# Nanobody variants against the molybdopterin synthase sulfur carrier subunit

An aspartate on a surface loop marks this site on the bacterial molybdopterin synthase sulfur carrier subunit. The site also includes a phenylalanine and a proline from another loop, a glutamate on a strand, and parts of nearby helices. The binder is a 122-residue nanobody. Every structure and binding outcome here is a computed prediction, and none has been measured in an assay.

Target sequence: MATIFIPPSLQPLTDGVEKVELDVARVGDAVHSLEQQFPGIANRLCDGDQLAAGLQVSVDGSVRSMGLLSPLGTDSEVHFLPAIGGG

Starting nanobody: QWQLVESGGGLVQAGGSLRLSCTASGFTFSDFKMGWYRQTAGNEREWVAAISRSGTPSYADSVKGRFTISRDNAKNTVYLQMNSLKPEDTAVYYCAATLIDKERGTIKERYWGQGTPVTVSS

In silico complex, binder last:
């Protein structure tokens, strides 16, 4: 089971649920599963088959350049974070 | 024994309006997230609109600006106001009640109504 942490800005959509345990193999699959439980959340996290503009995903503390294609392990922790601008 | 009873479906011309209602019994309505889904023959059930326990609405892109979801916890009822209807809105519309396990974030209970047909003619 991977644990998907809900960004605070999206927690009104989840009625304050802060994390979700899901049995999924990739970040994109996690987003699809979240959409089943909290319809509308995929539109906030994604633009088509990519992460939404201004977001990046962290798996087990490491930002993953593969985004939605990033693999998940049995105890993975997933966070959606603001993307760091190059500045 | 829980129950979800939909009403308000029917035949309407394009550009018209319908208001769907779904009245719940047998569970604590205010603890459940409520939603509307629709299905055409040979296709998967498609999400249309949802409203959180606290009253926060959300909509599929195909219905934004045309449909409005609301809930009245005193009447155990969720509504879907459907305006500017199009032939592609033709489907069977299902009310859904979902209880989320707050600790795990997973669905604890999901109840479905029997559906109310909506036909939008051109």
């Amino acid at each position: 089971m991977a644990t998907i942490f809900i960004p605070p800005s999206l927690q009104p959509l989840t009625d304050g649920v802060e994390k979700v345990e899901l049995d999924v193999a990739r970040v994109g699959d996690a987003v699809h599963s979240l959409e089943q439980q909290f319809p509308g959340i995929a539109n906030r996290l994604c633009d088509g088959d990519q992460l939404a503009a201004g977001l990046q995903v962290s798996v087990d503390g490491s930002v993953r350049s593969m985004g939605l294609l990033s693999p998940l392990g049995t105890d993975s922790e997933v966070h959606f974070l603001p993307a760091i601008g190059g500045g | 024994q829980w129950q979800l009873v939909e009403s308000g479906g029917g035949l309407v011309q394009a550009g018209g309006s319908l208001r769907l209602s779904c009245t719940a019994s047998g569970f604590t309505f205010s603890d459940f997230k409520m939603g509307w889904y629709r299905q055409t023959a040979g296709n998967e059930r498609e999400w249309v609109a949802a409203i959180s326990r606290s009253g926060t609405p959300s909509y599929a892109d195909s219905v934004k600006g045309r449909f409005t979801i609301s809930r009245d916890n005193a009447k155990n009822t969720v509504y879907l106001q459907m305006n500017s209807l199009k032939p592609e809105d033709t489907a069977v519309y299902y009310c859904a009640a979902t209880l989320i396990d707050k600790e795990r974030g997973t669905i604890k209970e999901r109840y479905w109504g029997q559906g109310t047909p909506v036909t939008v003619s051109s």

Residues are numbered sequentially along each chain, not by an antibody scheme. Each candidate carries a mutation in the nanobody and is compared with the reference, the best design so far, which at first is the starting nanobody.

In the starting model, the binder's CDR2 loop hydrogen-bonds to target Asp15, and its framework Trp47 rests against target Pro39 and Gly40. From CDR3, binder Ile100 meets target Phe38, while binder Arg104 holds target Glu21 through a salt bridge and a hydrogen bond between backbones.

1. Could you say whether p.Ser54Gly is favourable for binding the target? It is predicted to be neutral. In CDR2, binder Ser54 hydrogen-bonds to target Asp15 through both its backbone and its hydroxyl. Glycine keeps only the backbone bond, which suggests that the hydroxyl adds little. The reference stays as it is.

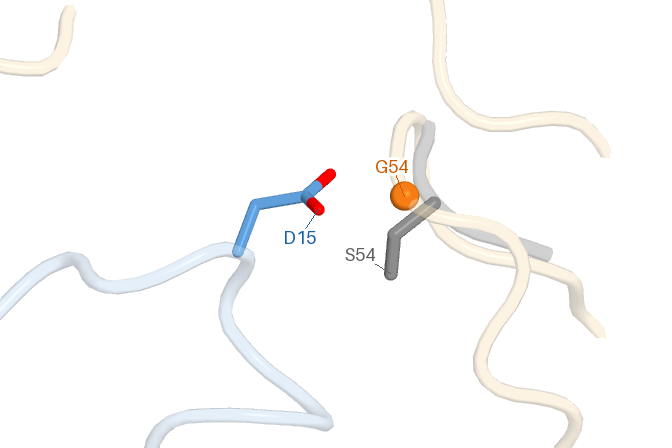
The p.Ser54Gly mutation beside target Asp15, with the old side chain in gray, the new residue in orange and the target in blue. These views use one predicted model apiece and draw its polar contacts as dashes; a bond that most other predictions lack is treated as absent in the text.

2. What's the binding verdict on p.Lys102Arg? Favourable: predicted binding is stronger. The CDR3 lysine only grazes target Asp15 and Val17, whereas arginine forms a salt bridge with Asp15 and a hydrogen bond to its backbone. Binder Arg53 and Ser54 lose their backbone bonds to that aspartate, and binder Ser58 loses its bond to the backbone of target Pro39. Arginine's broad guanidinium group can engage a carboxylate and a carbonyl together, which plausibly outweighs those losses. This candidate becomes the reference.

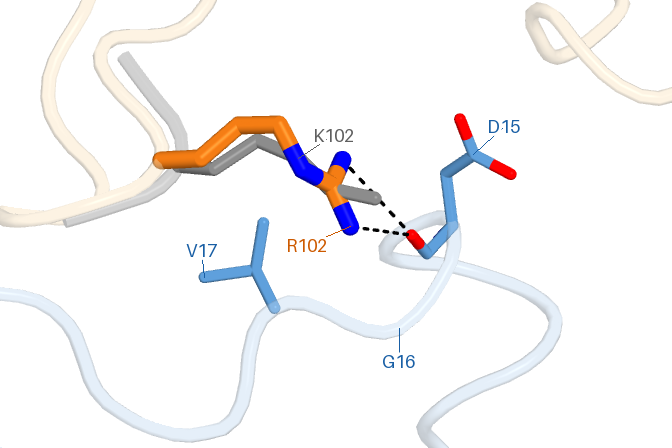
The p.Lys102Arg mutation with target Asp15, Gly16 and Val17.

3. Would ordering p.Ile107Val give me a better binder than I have now? No, it is predicted to be a worse one. Both side chains at this CDR3 position lie against target Gln37, and the candidate even regains the bonds from binder Arg53 to target Asp15 and from binder Ser58 to target Pro39. The contacts do not explain the drop, though the shorter valine may fit less snugly. The binder keeps Ile107.

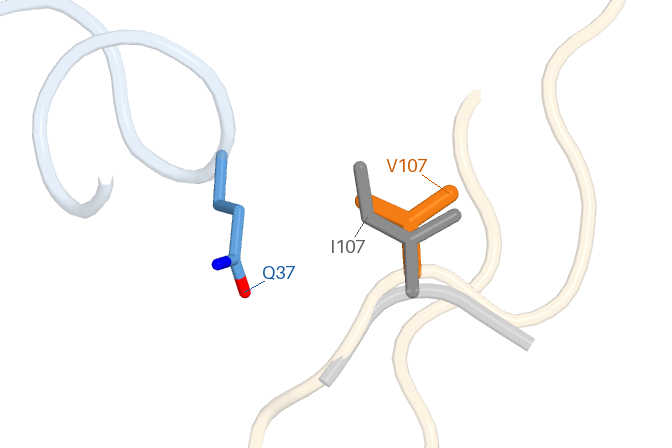
The p.Ile107Val mutation next to target Gln37.

4. Is p.Ser54Tyr a favourable change? No, the prediction is unfavourable. The reference serine hydrogen-bonds to target Asp15, but with tyrosine the nanobody cannot be placed reliably on the target, so its contacts are unknown. A rigid aromatic ring may be hard to accommodate beside this target loop. The mutation is set aside.

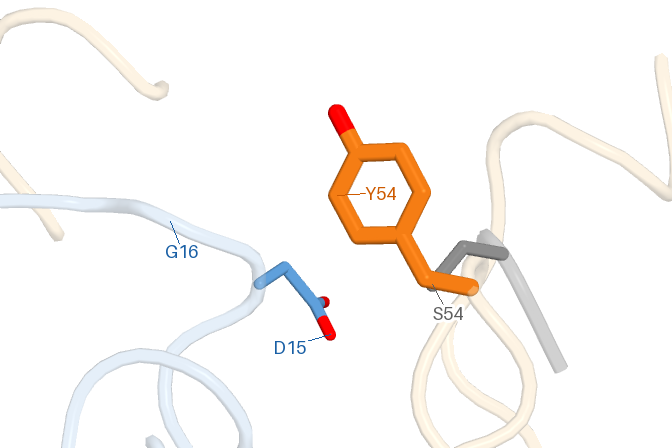
The p.Ser54Tyr mutation with target Asp15 and Gly16.

5. What's the verdict on p.Ser54Lys? Indifferent: predicted binding shows no real change. The serine's hydrogen bond to target Asp15 disappears, and lysine only brushes the aspartate. A positive charge placed near a carboxylate does not necessarily form a salt bridge, perhaps because a flexible side chain can remain in water. The reference keeps its serine.

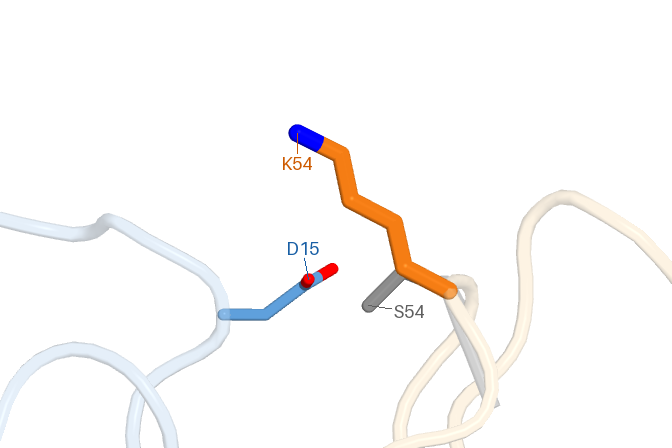
The p.Ser54Lys mutation beside target Asp15.

6. Would p.Arg53His give me a better binder? No, an equivalent one is predicted. Binder Arg53 in CDR2 lies against target Asp15 and forms a salt bridge with it, while histidine offers a hydrogen bond. A polar partner seems to suffice here, possibly because binder Arg102 already pairs with the charge. The arginine is retained.

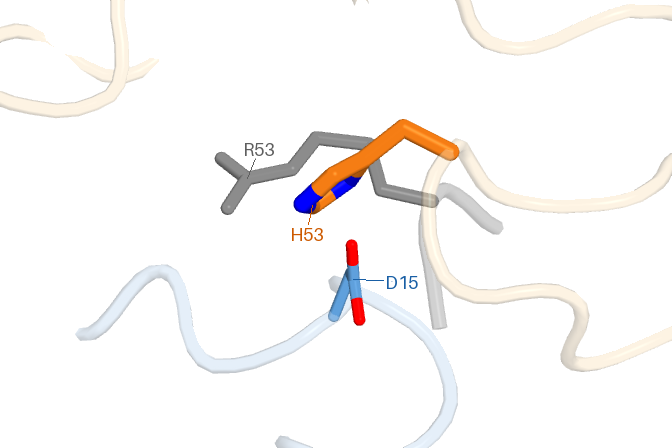
The p.Arg53His mutation beside target Asp15.

7. Could you say whether p.Ser54Gly is favourable now that the binder carries Arg102? It is again neutral in the prediction. The hydroxyl's bond to target Asp15 gives way to one from the glycine backbone, and binder Ser58 recovers its bond to the backbone of target Pro39. The serine side chain looks dispensable in this setting too, and the reference is unchanged.

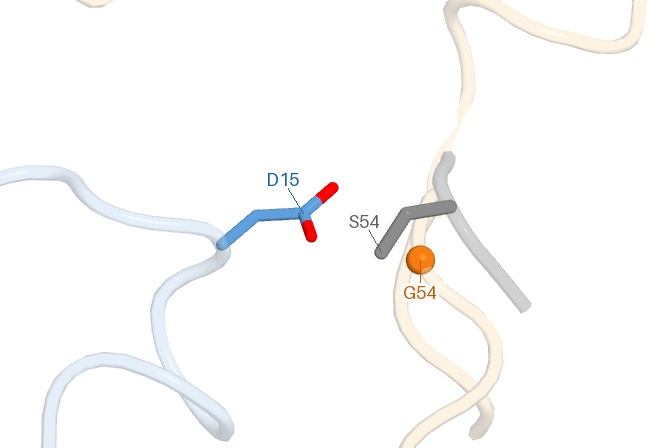
The p.Ser54Gly mutation shown with target Asp15.

8. What's the binding verdict on p.Ile100Val? Unfavourable: predicted binding is far weaker. Binder Ile100 sits against the ring of target Phe38, and the valine candidate yields no trustworthy arrangement of the complex. Valine is only one carbon smaller, so close hydrophobic contact may matter greatly here, although there are no new contacts to confirm it. The isoleucine stays.

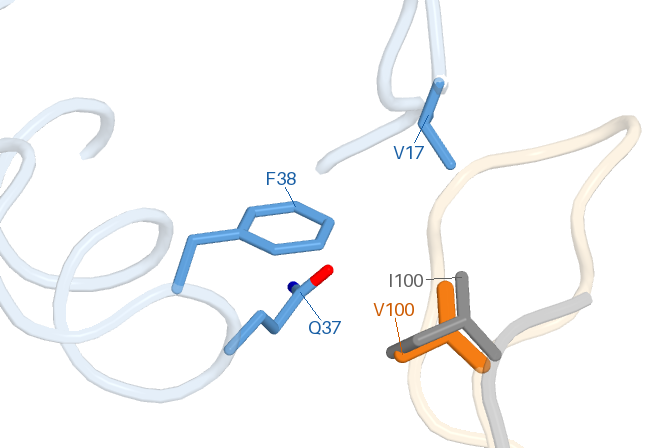
The p.Ile100Val mutation among target Val17, Gln37 and Phe38.

9. Would ordering p.Thr56Tyr improve on the binder I have? Yes, a better binder is predicted. The CDR2 threonine hardly reaches target Pro12, whereas tyrosine lies against both Pro12 and Leu13 in a target helix. Covering these nonpolar side chains with a broad ring probably more than repays the loss of the hydrogen bond from binder Ser54 to target Asp15. Tyr56 joins Arg102 in the new reference.

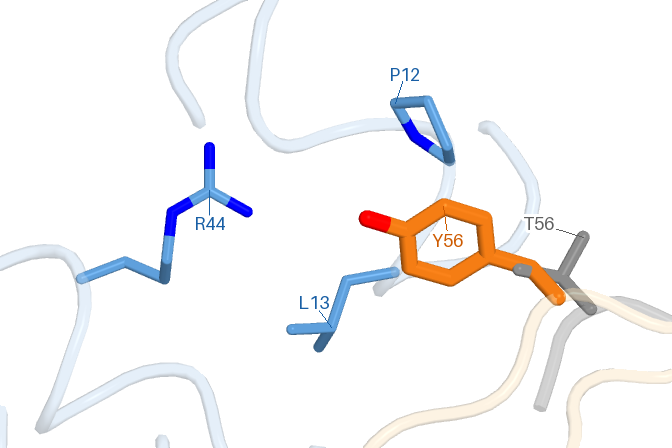
The p.Thr56Tyr mutation with target Pro12, Leu13 and Arg44.

10. Is p.Arg102Tyr favourable for binding? No, it is predicted to be strongly unfavourable. Tyrosine keeps the contact with target Val17, and it both touches and hydrogen-bonds to target Asp15. However, the arginine's salt bridge and its bond to the aspartate's backbone are gone. Since lysine also does less well here, the position seems to need the shape of the guanidinium group as well as its charge. The binder keeps Arg102.

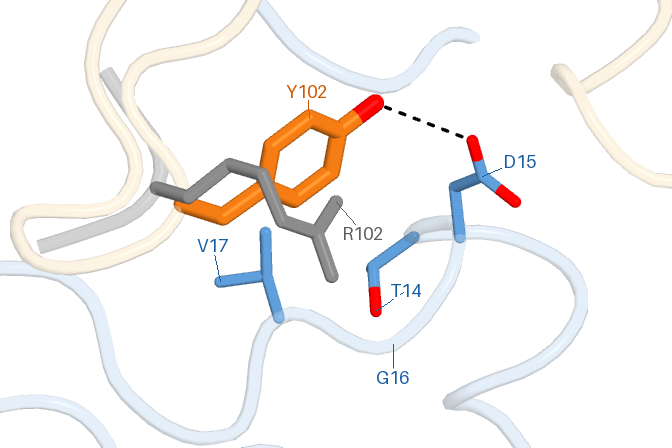
The p.Arg102Tyr mutation with target Thr14, Asp15, Gly16 and Val17.

11. What's the verdict on p.Lys33Met? Favourable: modelled binding is stronger. The CDR1 lysine hydrogen-bonds to the backbone of target Gln37, and methionine trades that bond for contact with target Phe38. A flexible, sulfur-containing side chain suits an aromatic neighbour, and it may also avoid the cost of partly burying a charge. Met33 is carried into the reference alongside Tyr56 and Arg102.

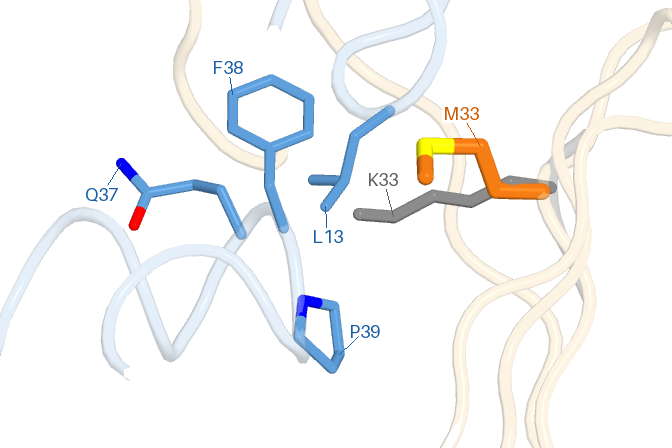
The p.Lys33Met mutation among target Leu13, Gln37, Phe38 and Pro39.

12. Would p.Ile100Tyr give me a better binder? No, the prediction is a worse one. Isoleucine rests against target Gln37 and Phe38. Tyrosine spreads across target Asp15, Val17 and Phe38 and bonds to the Gln37 backbone, while binder Arg53 gains hydrogen bonds to the aspartate. Binder Met33, however, leaves target Phe38 for Asp15. The larger ring may disturb the fit around the phenylalanine at a cost that the added contacts cannot repay. The reference stands.

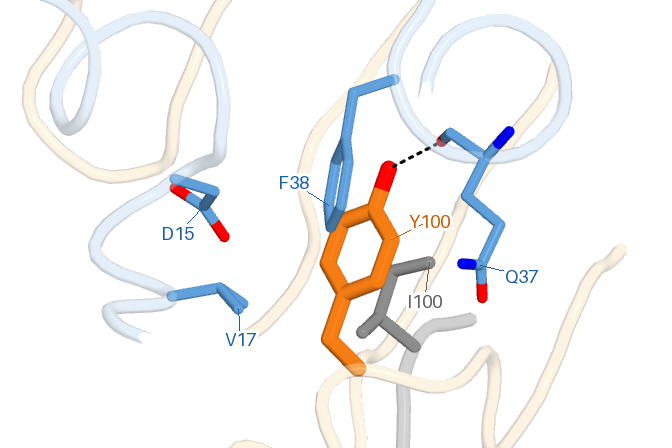
The p.Ile100Tyr mutation with target Asp15, Val17, Gln37 and Phe38.

13. Could you say whether p.Gly105Ala is a favourable change? No, it is computed to be highly unfavourable. This CDR3 glycine lies close to target Val17, Lys19, Val20, Gln37 and Phe38, touching each only lightly. Alanine presses against target Val20, but binder Arg104 loses both its backbone pairing and its salt bridge with target Glu21, and binder Ile100 loses contact with target Gln37. Even a methyl group appears to push the loop off the target strand. The glycine is kept.

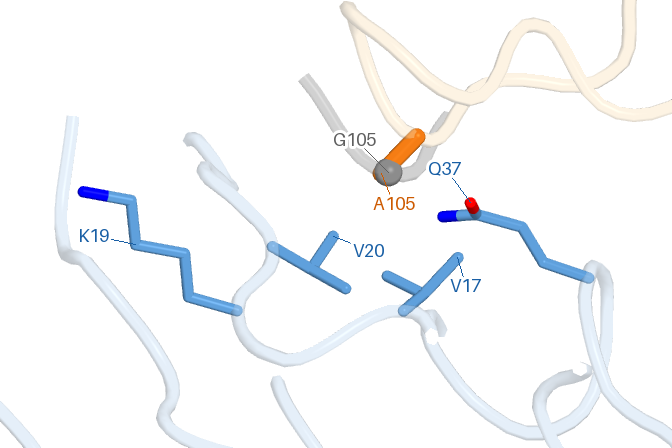
The p.Gly105Ala mutation among target Val17, Lys19, Val20 and Gln37.

14. What's the binding verdict on p.Ile107Trp? Unfavourable: much weaker binding is expected. Tryptophan lies against target Gln37 just as isoleucine does, so the contacts offer no explanation. With the smaller valine also doing worse, a reasonable inference is that this position prefers isoleucine's size and shape. The mutation is not carried forward.

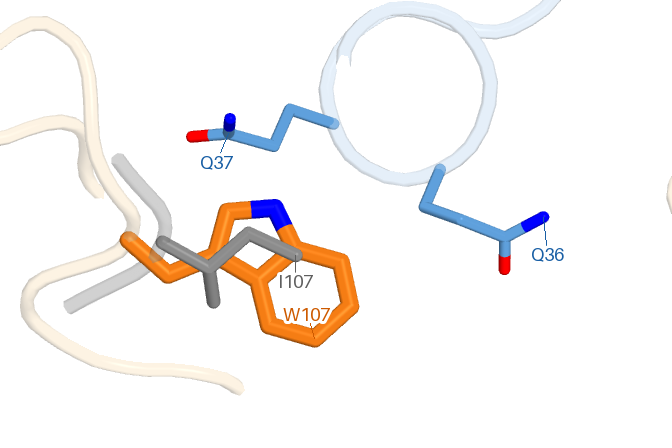
The p.Ile107Trp mutation beside target Gln36 and Gln37.

15. Would ordering p.Tyr56Leu get me a better binder? No, a far worse one is predicted. Leucine still meets target Pro12 but lacks the tyrosine's contact with target Leu13, and binder Ile100 comes away from target Gln37. Hydrophobic character alone seems insufficient, and the ring's reach across both helix residues probably matters. The tyrosine remains.

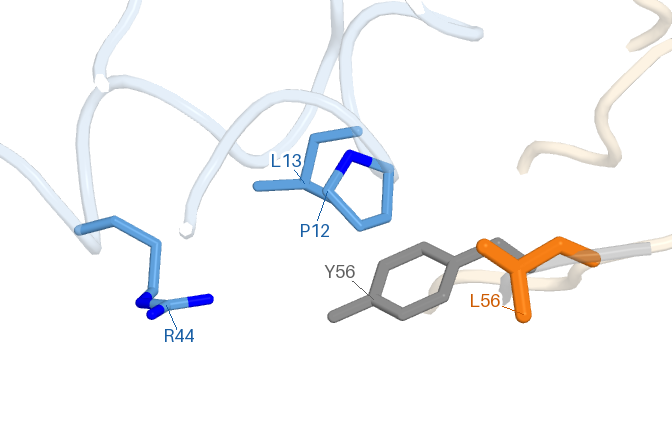
The p.Tyr56Leu mutation with target Pro12, Leu13 and Arg44.

16. Is p.Tyr56Arg favourable for binding the target? No, the prediction is very unfavourable. Arginine gives up target Pro12 and Leu13 and finds no lasting partner. The backbone of binder Ile107 gains a hydrogen bond to target Gln37, while binder Ile100 loses contact with that glutamine. Arginine has length, but its charge probably suits this nonpolar patch poorly, especially with target Arg44 nearby. The reference is unchanged.

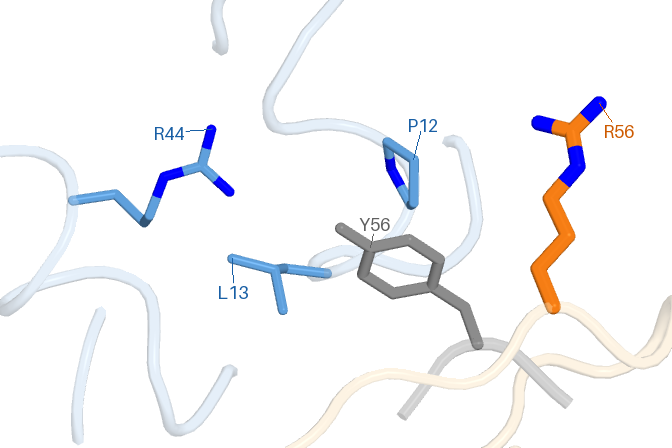
The p.Tyr56Arg mutation with target Pro12, Leu13 and Arg44.

17. What's the verdict on p.Arg110Asn? Unfavourable: predicted binding is weaker. Binder Arg110 in CDR3 hydrogen-bonds to the backbone of target Gln36, whereas asparagine makes no consistent contact with the target. Asparagine can also donate hydrogen bonds, but it is probably too short to span this gap. The arginine stays.

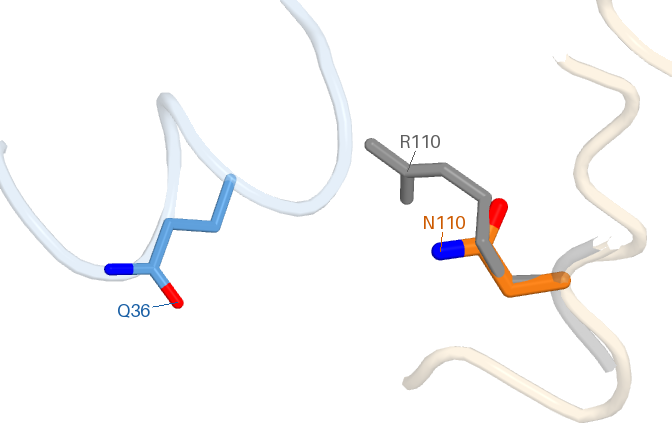
The p.Arg110Asn mutation near target Gln36.

18. Would p.Ala50Phe give me a better binder than I have now? No, it is predicted to be much worse. The CDR2 alanine only skims target Pro39, while phenylalanine sits against it, so the contacts alone do not account for the loss. One possibility is that the ring crowds a region where binder Trp47 already meets the same proline. The binder keeps Ala50.

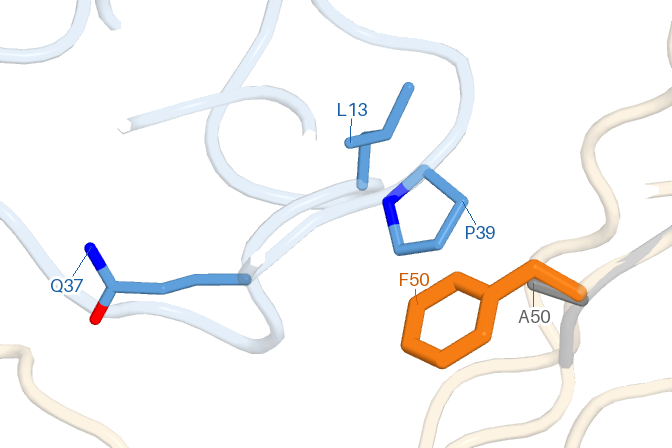
The p.Ala50Phe mutation among target Leu13, Gln37 and Pro39.

The best design overall is candidate 11, which carries p.Lys33Met + p.Thr56Tyr + p.Lys102Arg. It is predicted to bind far better than the starting nanobody, with moderate confidence in the modelled interface.

Its sequence: QWQLVESGGGLVQAGGSLRLSCTASGFTFSDFMMGWYRQTAGNEREWVAAISRSGYPSYADSVKGRFTISRDNAKNTVYLQMNSLKPEDTAVYYCAATLIDRERGTIKERYWGQGTPVTVSS

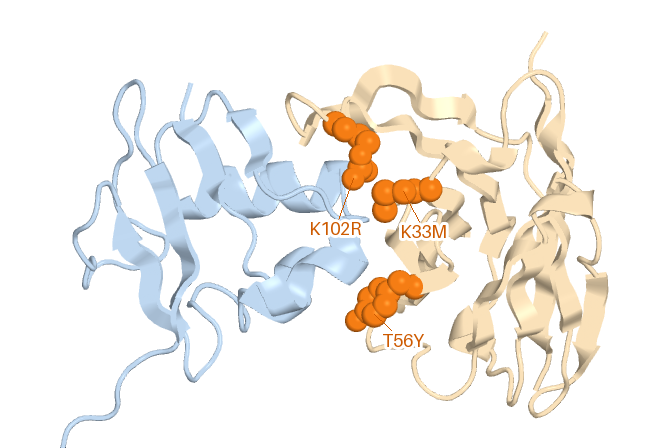
The whole final complex, with the target in pale blue, the binder in pale orange and the side chains of p.Lys33Met + p.Thr56Tyr + p.Lys102Arg as orange spheres.

Against this target, the predictions favour a binder that combines polar contacts at Asp15 with closely fitted cover over the site's nonpolar residues. Target Asp15 is best served by arginine at binder position 102, supported by Ser52 and Arg53 in CDR2. That support has some latitude: histidine is tolerated at position 53, and glycine or lysine at the adjacent position 54. Elsewhere, the long side chains of binder Arg104 and Arg110 reach target Glu21 and the backbone of target Gln36, respectively.

For the fitted contacts, the predictions favour methionine at binder position 33 and isoleucine at 100 around target Phe38, isoleucine at 107 against target Gln37, and tyrosine at 56 across target Pro12 and Leu13. Binder Trp47 covers target Pro39 and Gly40, although its importance, like that of binder Ser52 and Arg104, is inferred from contacts alone.

In the binder, the predictions argue against enlarging Gly105, and against phenylalanine at 50, tyrosine at 54, 100 or 102, and tryptophan at 107. They also disfavour trimming Ile100 or Ile107 to valine, shortening Arg110 to asparagine, and exchanging the ring of Tyr56 for leucine or arginine.